# Reshaping a minibinder against a DUF3192 protein

A phenylalanine sat on one of the target's loops, between a glutamate and an aspartate: an oily ring with a negative charge on either side. Aromatic strand residues and a partly charged helix made up much of the remaining site. The target was a DUF3192 domain-containing protein from Cyanobacteriota, and the binder was a helical miniprotein of 94 residues.

Target sequence: MVAGGSVLALAALLISPNINPDQAQEAEAFTCIRQEQPKSLVSRDQVKKLLDTDLQAPKATVQEFLHAPYCVLSPGKTEAGLPAEREAYPLEFDPQTWLVVLYDGDRYVGYDFRFR

Starting binder: QKLSKKIIRKILEIVEELIRQAKPEEYEKAVKLILKVIKFLKKRVSKKELKKVIKEVMVMIIKNLDEKDAKILFRLFKKNLKENGVSFEEILNQ

Co-folded model of the target and the binder:
Amino acid sequence: MVAGGSVLALAALLISPNINPDQAQEAEAFTCIRQEQPKSLVSRDQVKKLLDTDLQAPKATVQEFLHAPYCVLSPGKTEAGLPAEREAYPLEFDPQTWLVVLYDGDRYVGYDFRFR
Amino acid sequence: QKLSKKIIRKILEIVEELIRQAKPEEYEKAVKLILKVIKFLKKRVSKKELKKVIKEVMVMIIKNLDEKDAKILFRLFKKNLKENGVSFEEILNQ
Repeated sequence: MVAGGSVLALAALLISPNINPDQAQEAEAFTCIRQEQPKSLVSRDQVKKLLDTDLQAPKATVQEFLHAPYCVLSPGKTEAGLPAEREAYPLEFDPQTWLVVLYDGDRYVGYDFRFR
Repeated sequence: QKLSKKIIRKILEIVEELIRQAKPEEYEKAVKLILKVIKFLKKRVSKKELKKVIKEVMVMIIKNLDEKDAKILFRLFKKNLKENGVSFEEILNQ
């Protein structure tokens, strides 16, 4: 009878695709969970417009000028520690830096940056 | 050992004025001064507050310069962050 720990450990690996040994050291900061628009970039002017946009603005209002994101990242947290969806936009003038826009449901709740 | 938020804001106002006044030939010097400020704050604020300071400096560069100059200063800032022995990737990428 070959049951017990070995079978459970194998099943856990099959159920948790993000626990692939070959990808265990992959950098999570730039890992998309869903690709959206591969050519998405944001200009300096679009970033400035986001900075002038009030928190709690509808997501549709923000996306009207930012357009579709390059990708969706794993869920994050706001400064207050609340769950947030994260959408990433590479900067046009420095694409190794991503603007990350945070949403709570359909509401804009903050932004962040990621870079190498 | 904590600085008040009022003092941090005044320091950031000075940094923003430095960014506005710097000419392209002064950008390397300006970034090095900004890094001295960040290192001073690193010892006197939480990691969460330091992350906010770095984010605000990046915003100042984007807001106060045209695209050509913002590109130059922004890249110099990132380079100097790395050269000062601080891994800002983990601070900013959390």

Every structure here was computed, and each verdict on binding came from assessing a predicted interface rather than from an experiment.

That loop residue was the target's Phe93, which the binder approached with its third and fourth helices, while its fifth reached the target's Phe115. In each trial, a script made replacements in the parent, meaning the best binder so far.

## Trial 1: Met58Val and Ile62Gln

Met58Val with Ile62Gln was predicted to diminish binding sharply. On the binder's third helix, Met58 had rested against the target's Phe113 and Phe115, and Ile62 against Val47, Phe93 and Phe113. The variant could not be placed reliably, perhaps because polar glutamine suited that oily patch poorly.

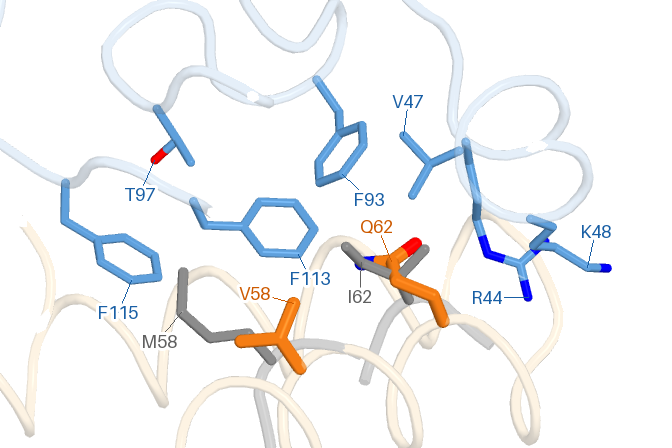
Ile62Gln and Met58Val near the target's Val47, Phe93, Phe113 and Phe115, with old side chains gray, new ones orange and target residues blue. These views use one predicted model apiece and draw its polar contacts as dashes; the discussion ignores those that don't recur across predictions.

## Trial 2: Leu65Gln and Ala70Arg

With Leu65Gln and Ala70Arg, predicted affinity was lower, and the binder's position became uncertain. Leu65, in a loop, had made a backbone hydrogen bond to the target's Arg44, while Ala70 had just grazed Arg44 and Phe93. A long, positive side chain there may have been crowded or repelled by Arg44.

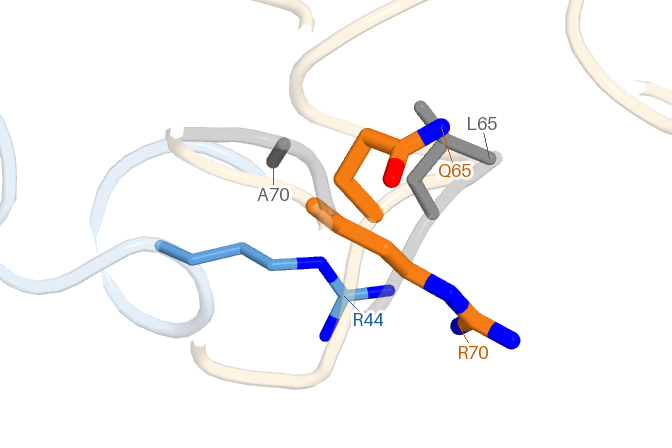
Ala70Arg and Leu65Gln beside the target's Arg44.

## Trial 3: Lys55Arg and Ile62Gln

Lys55Arg and Ile62Gln made the design far less likely to bind, by the model. Lys55 had lain along the target's Tyr111 and Phe113, hydrogen bonding to the Tyr111 backbone. No dependable arrangement emerged. Arginine preserved the charge, so suspicion again fell on Gln62, though it was never tested alone.

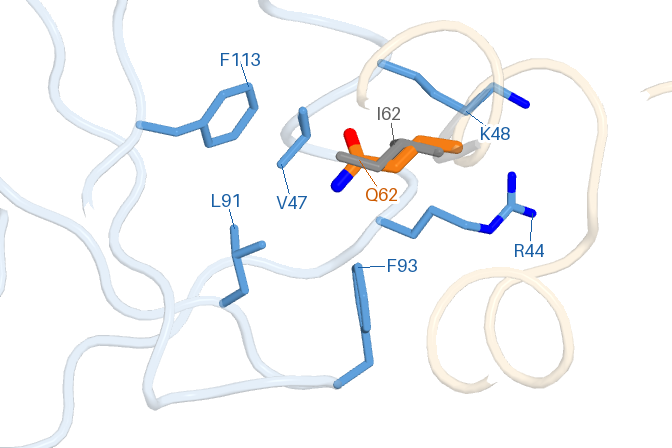
Ile62Gln near the target's Val47, Phe93 and Phe113, with the variant overlaid on the parent's pose.

## Trial 4: Met58Tyr, Glu67Lys and Ile72Lys

Together, Met58Tyr, Glu67Lys and Ile72Lys were computed to be highly unfavorable. Ile72 had no regular partner on the target, and Glu67 had sat near the like-charged Glu92, so reversing its charge might have seemed useful. Yet the complex was left unresolved. A rigid tyrosine may not have fitted where methionine had met the target's Phe113 and Phe115.

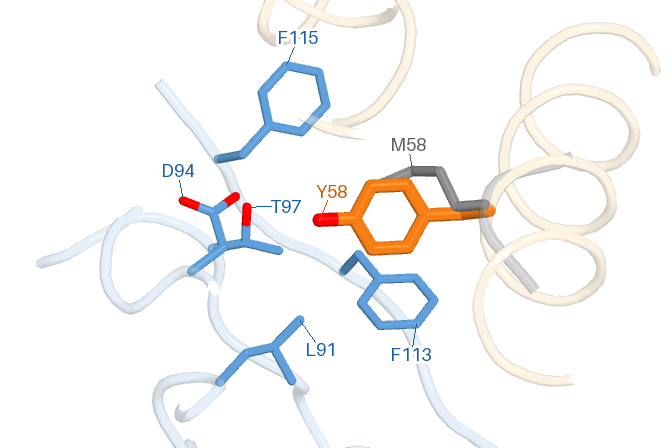
Met58Tyr near the target's Thr97, Phe113 and Phe115, with the variant overlaid on the parent's pose.

## Trial 5: Met58Tyr and Arg75Val

Predicted affinity was much lower with Met58Tyr and Arg75Val, and again the binder found no convincing position. Arg75, on the fourth helix, had formed a salt bridge with the target's Asp94 and a hydrogen bond to the Phe93 backbone. Valine's side chain could make neither, which may have compounded any crowding by Tyr58.

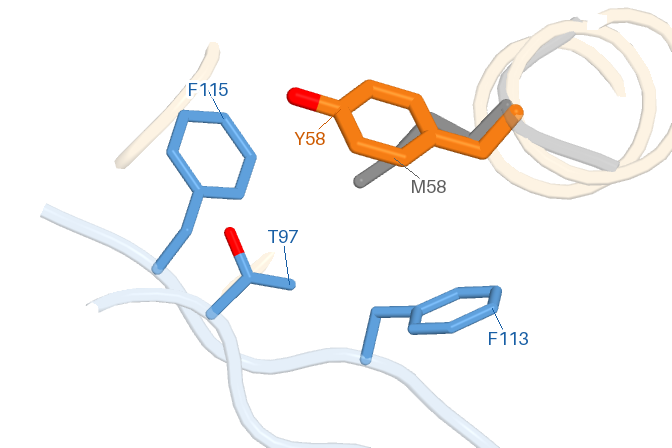
Met58Tyr beside the target's Thr97, Phe113 and Phe115, with the variant superimposed on the parent's pose.

## Trial 6: Arg75Met and Lys78Glu

Arg75Met plus Lys78Glu was predicted to be very harmful. Both original residues had formed salt bridges with the target's Asp94, and Lys78 had also hydrogen bonded to Thr97 and touched Phe115. The variant's placement was unreliable, plausibly because a positive pair facing Asp94 had given way to a net negative one.

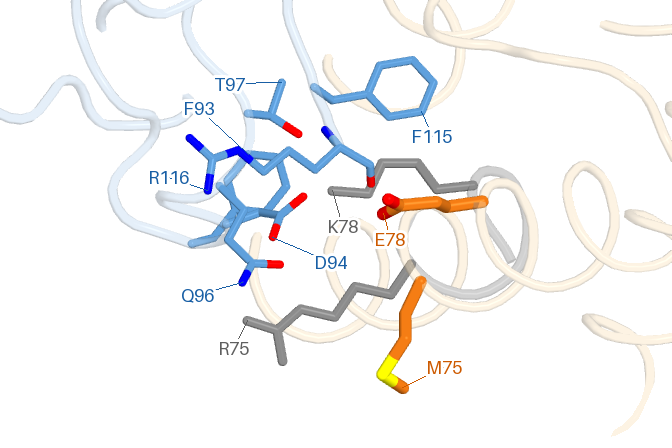
Lys78Glu and Arg75Met near the target's Asp94, Thr97 and Phe115, with the variant overlaid on the parent's pose.

## Trial 7: Arg75Ala and Lys78Phe

By the model, a binder carrying Arg75Ala and Lys78Phe was much less likely to bind. It too lacked a trustworthy pose. This pair brought no negative charge toward the target's Asp94, suggesting that losing both salt bridges could be damaging enough, although phenylalanine's bulk may have contributed.

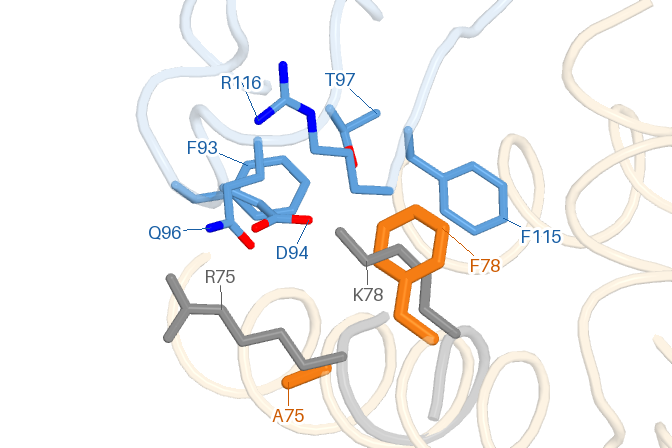
Lys78Phe and Arg75Ala near the target's Phe93, Asp94 and Phe115, with the variant overlaid on the parent's pose.

## Trial 8: Lys63Thr and Glu89Lys

Lys63Thr and Glu89Lys were predicted to boost binding greatly. Position 63 exchanged contact with the target's Leu51 for Lys48. On the fifth helix, Glu89 had lacked a lasting partner, but Lys89 formed a salt bridge with the target's Glu26, lay against Phe115 and Arg116, and hydrogen bonded to the Arg116 backbone.

Lysine offered a hydrocarbon stem for the ring and a positive tip for the acid, making it the likelier source of the gain, though it was not isolated. This variant became the parent.

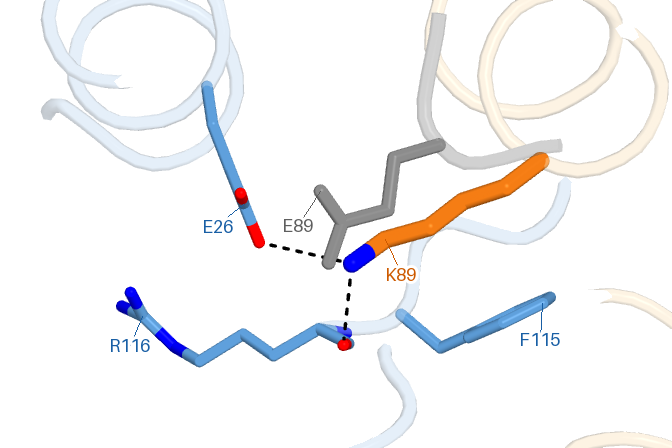
Glu89Lys with the target's Glu26, Phe115 and Arg116.

## Trial 9: Ala70Asn and Lys71Arg

The combination of Ala70Asn and Lys71Arg was computed to be unfavorable. Asn70 pressed on the target's Arg44, which alanine had only brushed, while Arg71 kept lysine's contact with Phe93. The binder shifted, bringing its Glu67 near the target's Glu92. As in trial 2, position 70 may have had little room to spare.

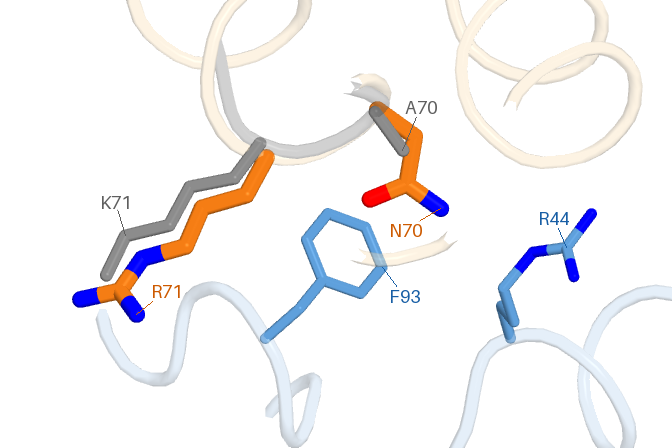
Ala70Asn and Lys71Arg beside the target's Arg44 and Phe93.

## Trial 10: Arg75Gln and Lys82Gln

Arg75Gln and Lys82Gln were predicted to diminish binding. Gln75 made a hydrogen bond to the target's Asp94 in place of the salt bridge. Gln82 lost lysine's contact with the target's Phe115 and its hydrogen bond to the Arg116 backbone. Shorter, neutral side chains seemed to serve this helix less well.

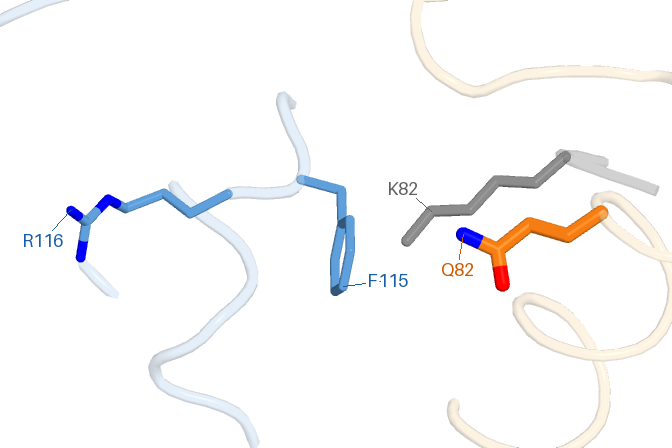
Lys82Gln near the target's Phe115 and Arg116.

## Trial 11: Ile62Val, Phe74Tyr and Leu81Tyr

Predicted affinity fell a long way with Ile62Val, Phe74Tyr and Leu81Tyr. Val62 kept the target's Phe93 but no longer reached Val47 or Phe113. Tyr74 gained a hydrogen bond to the target's Thr97 and lost Leu91, while Tyr81, like leucine, touched Phe115.

The binder's Arg75 also lost its salt bridge to Asp94, and Lys78 its hydrogen bond to Thr97. The larger tyrosines may have disturbed these neighbors.

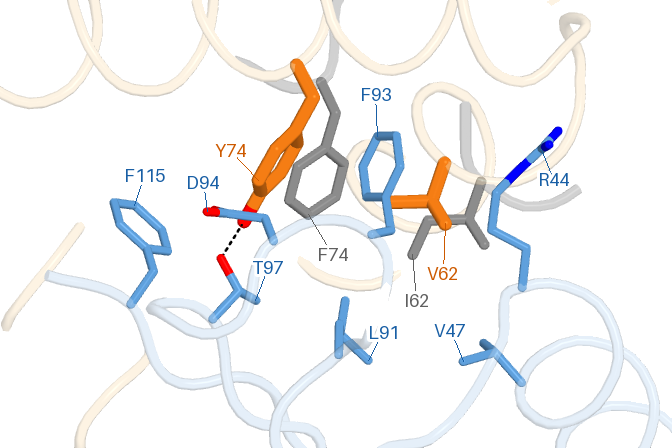
Phe74Tyr and Ile62Val near the target's Val47, Leu91, Phe93 and Thr97.

## Trial 12: Lys48Val and Asp66Ala

The model rated the Lys48Val and Asp66Ala variant less likely to bind. The binder's Lys48 had hydrogen bonded to the backbone of the target's Glu79, which valine's side chain could not do. Position 66 remained at the fringe of the target's Arg44, and the binder's Lys82 lost its bond to Arg116. These peripheral losses may explain the decline.

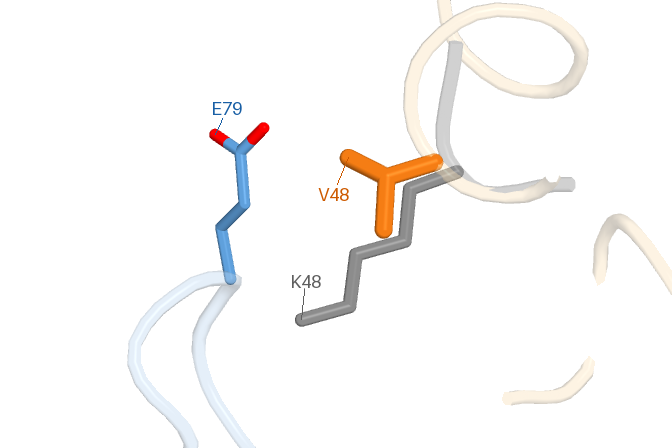
Lys48Val near the target's Glu79.

## Trial 13: Leu35Val, Lys55Met and Met58Ile

Leu35Val, Lys55Met and Met58Ile were together predicted to be helpful. Position 35 stayed out of contact. Met55 lay across the target's Tyr111, Asp112 and Phe113, giving up lysine's hydrogen bond and salt bridge, while Ile58 kept Phe113 but lost Phe115. The binder's Glu67 gained a hydrogen bond to the target's Arg44 backbone, despite nearing Glu92.

Methionine may have suited the aromatic strand better than a charged residue, though the contacts did not fully explain the gain. All three replacements were carried forward.

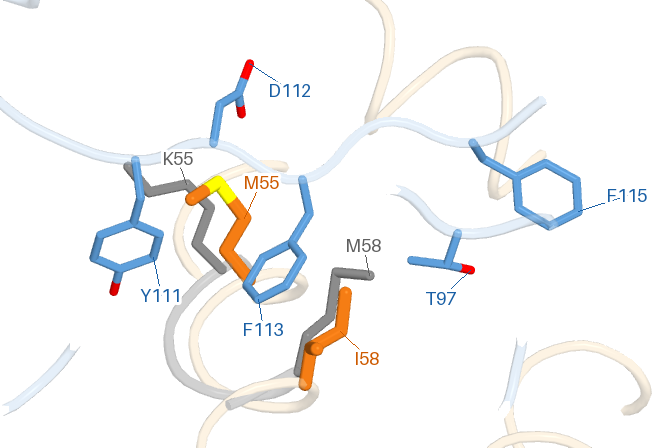
Lys55Met and Met58Ile against the target's Tyr111, Asp112, Phe113 and Phe115.

## Trial 14: Ile54Met and Thr63Lys

Predicted affinity was higher with Ile54Met and Thr63Lys. Neither residue at 54 engaged the target consistently. Thr63 had by now only skimmed the target's Lys48 and Leu51, whereas the restored lysine rested on Leu51. Nearby, the binder's Ile62 gained the target's Lys48, and Glu67 reached Ser43 and the Phe93 backbone.

This became the parent. The return to lysine strengthened the inference that Glu89Lys had driven trial 8.

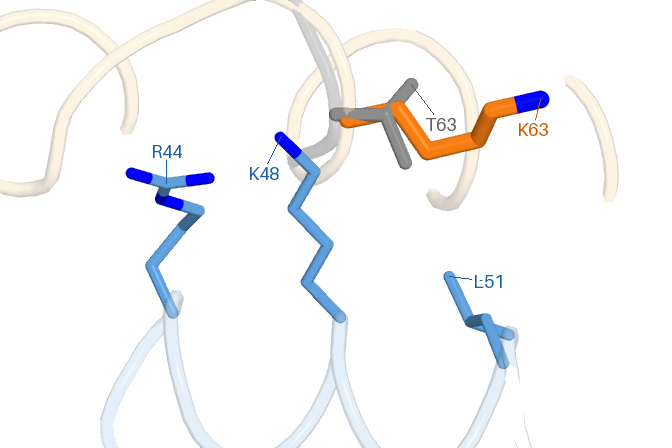
Thr63Lys near the target's Arg44, Lys48 and Leu51.

## Trial 15: Leu65Met, Phe74Ile and Lys89Gln

Leu65Met, Phe74Ile and Lys89Gln were predicted to be harmful. Met65 preserved the backbone bond to the target's Arg44. Ile74 kept Phe93 and gained Phe115, but lost Asp94 and Thr97. Gln89 touched Asp22 and Glu26 and hydrogen bonded to the Phe115 backbone, yet had no charge for the Glu26 salt bridge. The binder's Ile62 also lost Phe93, so the cost may have been spread across the interface.

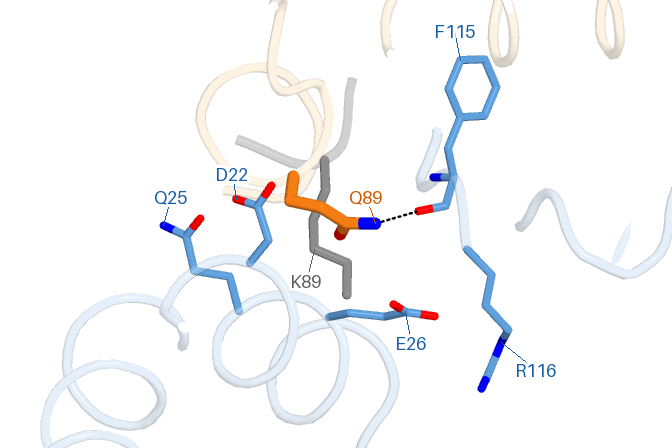
Lys89Gln near the target's Asp22, Glu26 and Phe115, with the parent overlaid on the variant's pose.

## Trial 16: Ile62Val and Lys63His

Ile62Val with Lys63His was predicted to be harmless, leaving the outlook about unchanged. Val62 lost the target's Phe113 but held Val47 and Phe93 and picked up Leu51. His63 traded Leu51 for the target's Lys48 and a hydrogen bond to Asp52.

Valine was thus tolerable in this setting, hinting that the tyrosines had mattered in trial 11. The parent was retained.

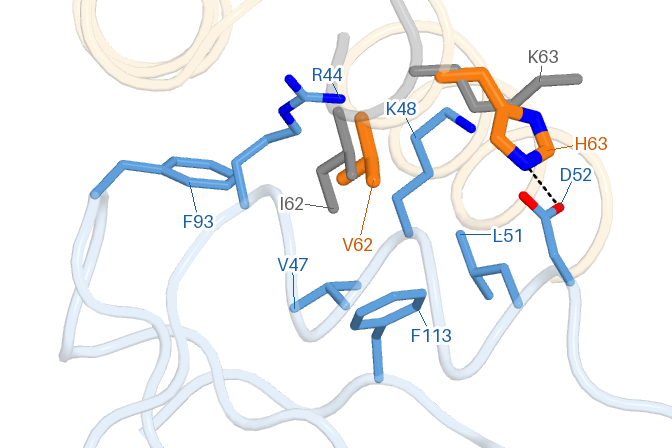
Ile62Val and Lys63His near the target's Val47, Lys48, Leu51, Asp52 and Phe93.

## Trial 17: Ile62Glu and Glu67Gln

Ile62Glu and Glu67Gln were computed to be strongly unfavorable, and no credible pose remained. Glu67 had touched the target's Ser43 and hydrogen bonded to the backbones of Arg44 and Phe93. Glutamine would have eased repulsion from Glu92, but putting a charge in Ile62's place among Val47, Phe93 and Phe113 probably outweighed any relief.

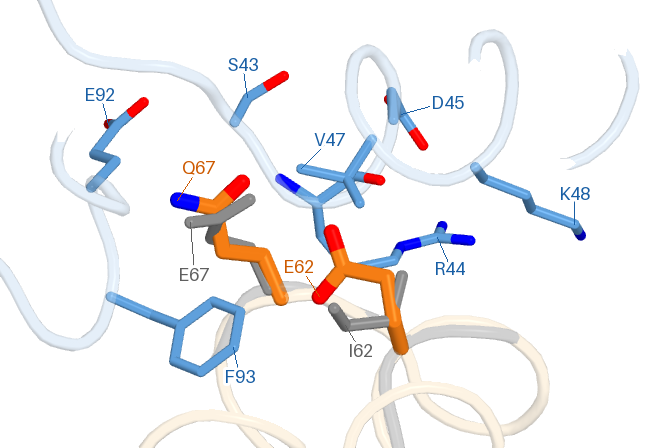
Ile62Glu and Glu67Gln near the target's Arg44, Val47, Glu92 and Phe93, with the variant overlaid on the parent's pose.

## Trial 18: Ile62Phe, Asp66Trp and Lys71Arg

Ile62Phe, Asp66Trp and Lys71Arg were predicted to diminish binding severely. Phe62 kept most of isoleucine's partners, exchanging the target's Lys48 for Leu91. Trp66 hardly met Arg44, and Arg71 still touched Phe93. The binder's Glu67, however, lost Ser43 and its hydrogen bond to Arg44, and moved from Glu92 toward another acid, Asp45. Extra bulk may have displaced it, though the contacts only partly explained so large a drop.

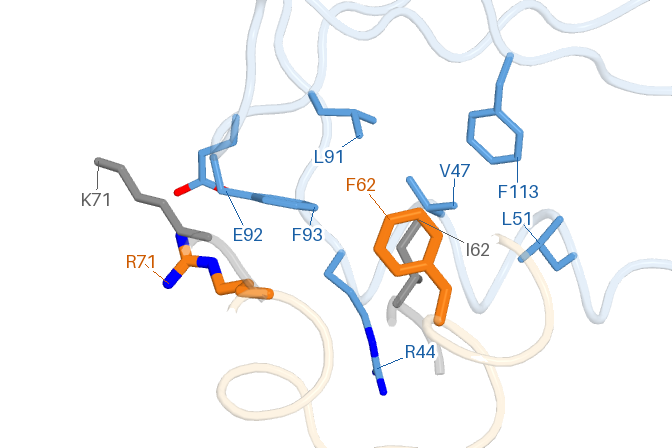
Ile62Phe and Lys71Arg near the target's Arg44, Val47, Leu91, Phe93 and Phe113.

## What the target asked of a binder

The best design came from trial 14 and was far more likely to bind than the starting one, by the model. It carried Leu35Val, Ile54Met, Lys55Met, Met58Ile and Glu89Lys, and its interface was predicted with confidence.

Final binder: QKLSKKIIRKILEIVEELIRQAKPEEYEKAVKLIVKVIKFLKKRVSKKELKKVMMEVIVMIIKNLDEKDAKILFRLFKKNLKENGVSFKEILNQ

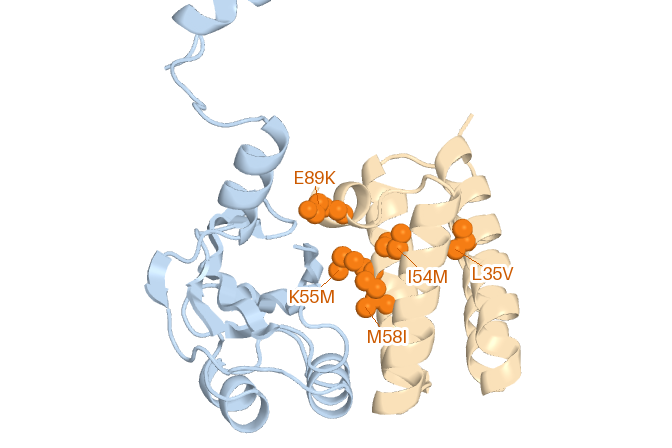
The whole final complex, with the target pale blue, the binder pale orange and side chains that differ from the start as orange spheres.

The predictions favored a nonpolar face on the binder's third helix: Met55, Ile58 and Val59 against the target's Tyr111, Phe113 and Leu51, and a compact, branched residue at 62 among Val47, Phe93 and Phe113. They also favored a small Ala70 and an aromatic Phe74 beside the target's Phe93, with Leu65 and Glu67 hydrogen bonding to Arg44.

Around that core, they favored long, positive side chains, above all Lys78 facing the target's Asp94 and Lys89 facing Glu26, both also leaning on Phe115. Arg75 appeared worth keeping, although its salt bridge was absent from the final model.

Replacements always came in groups, so the warnings remain inferences. The predictions argued against polar, charged or aromatic residues at 62, tyrosine at 58, larger side chains at 70, and removing the positive charges facing the target's Asp94 and Glu26.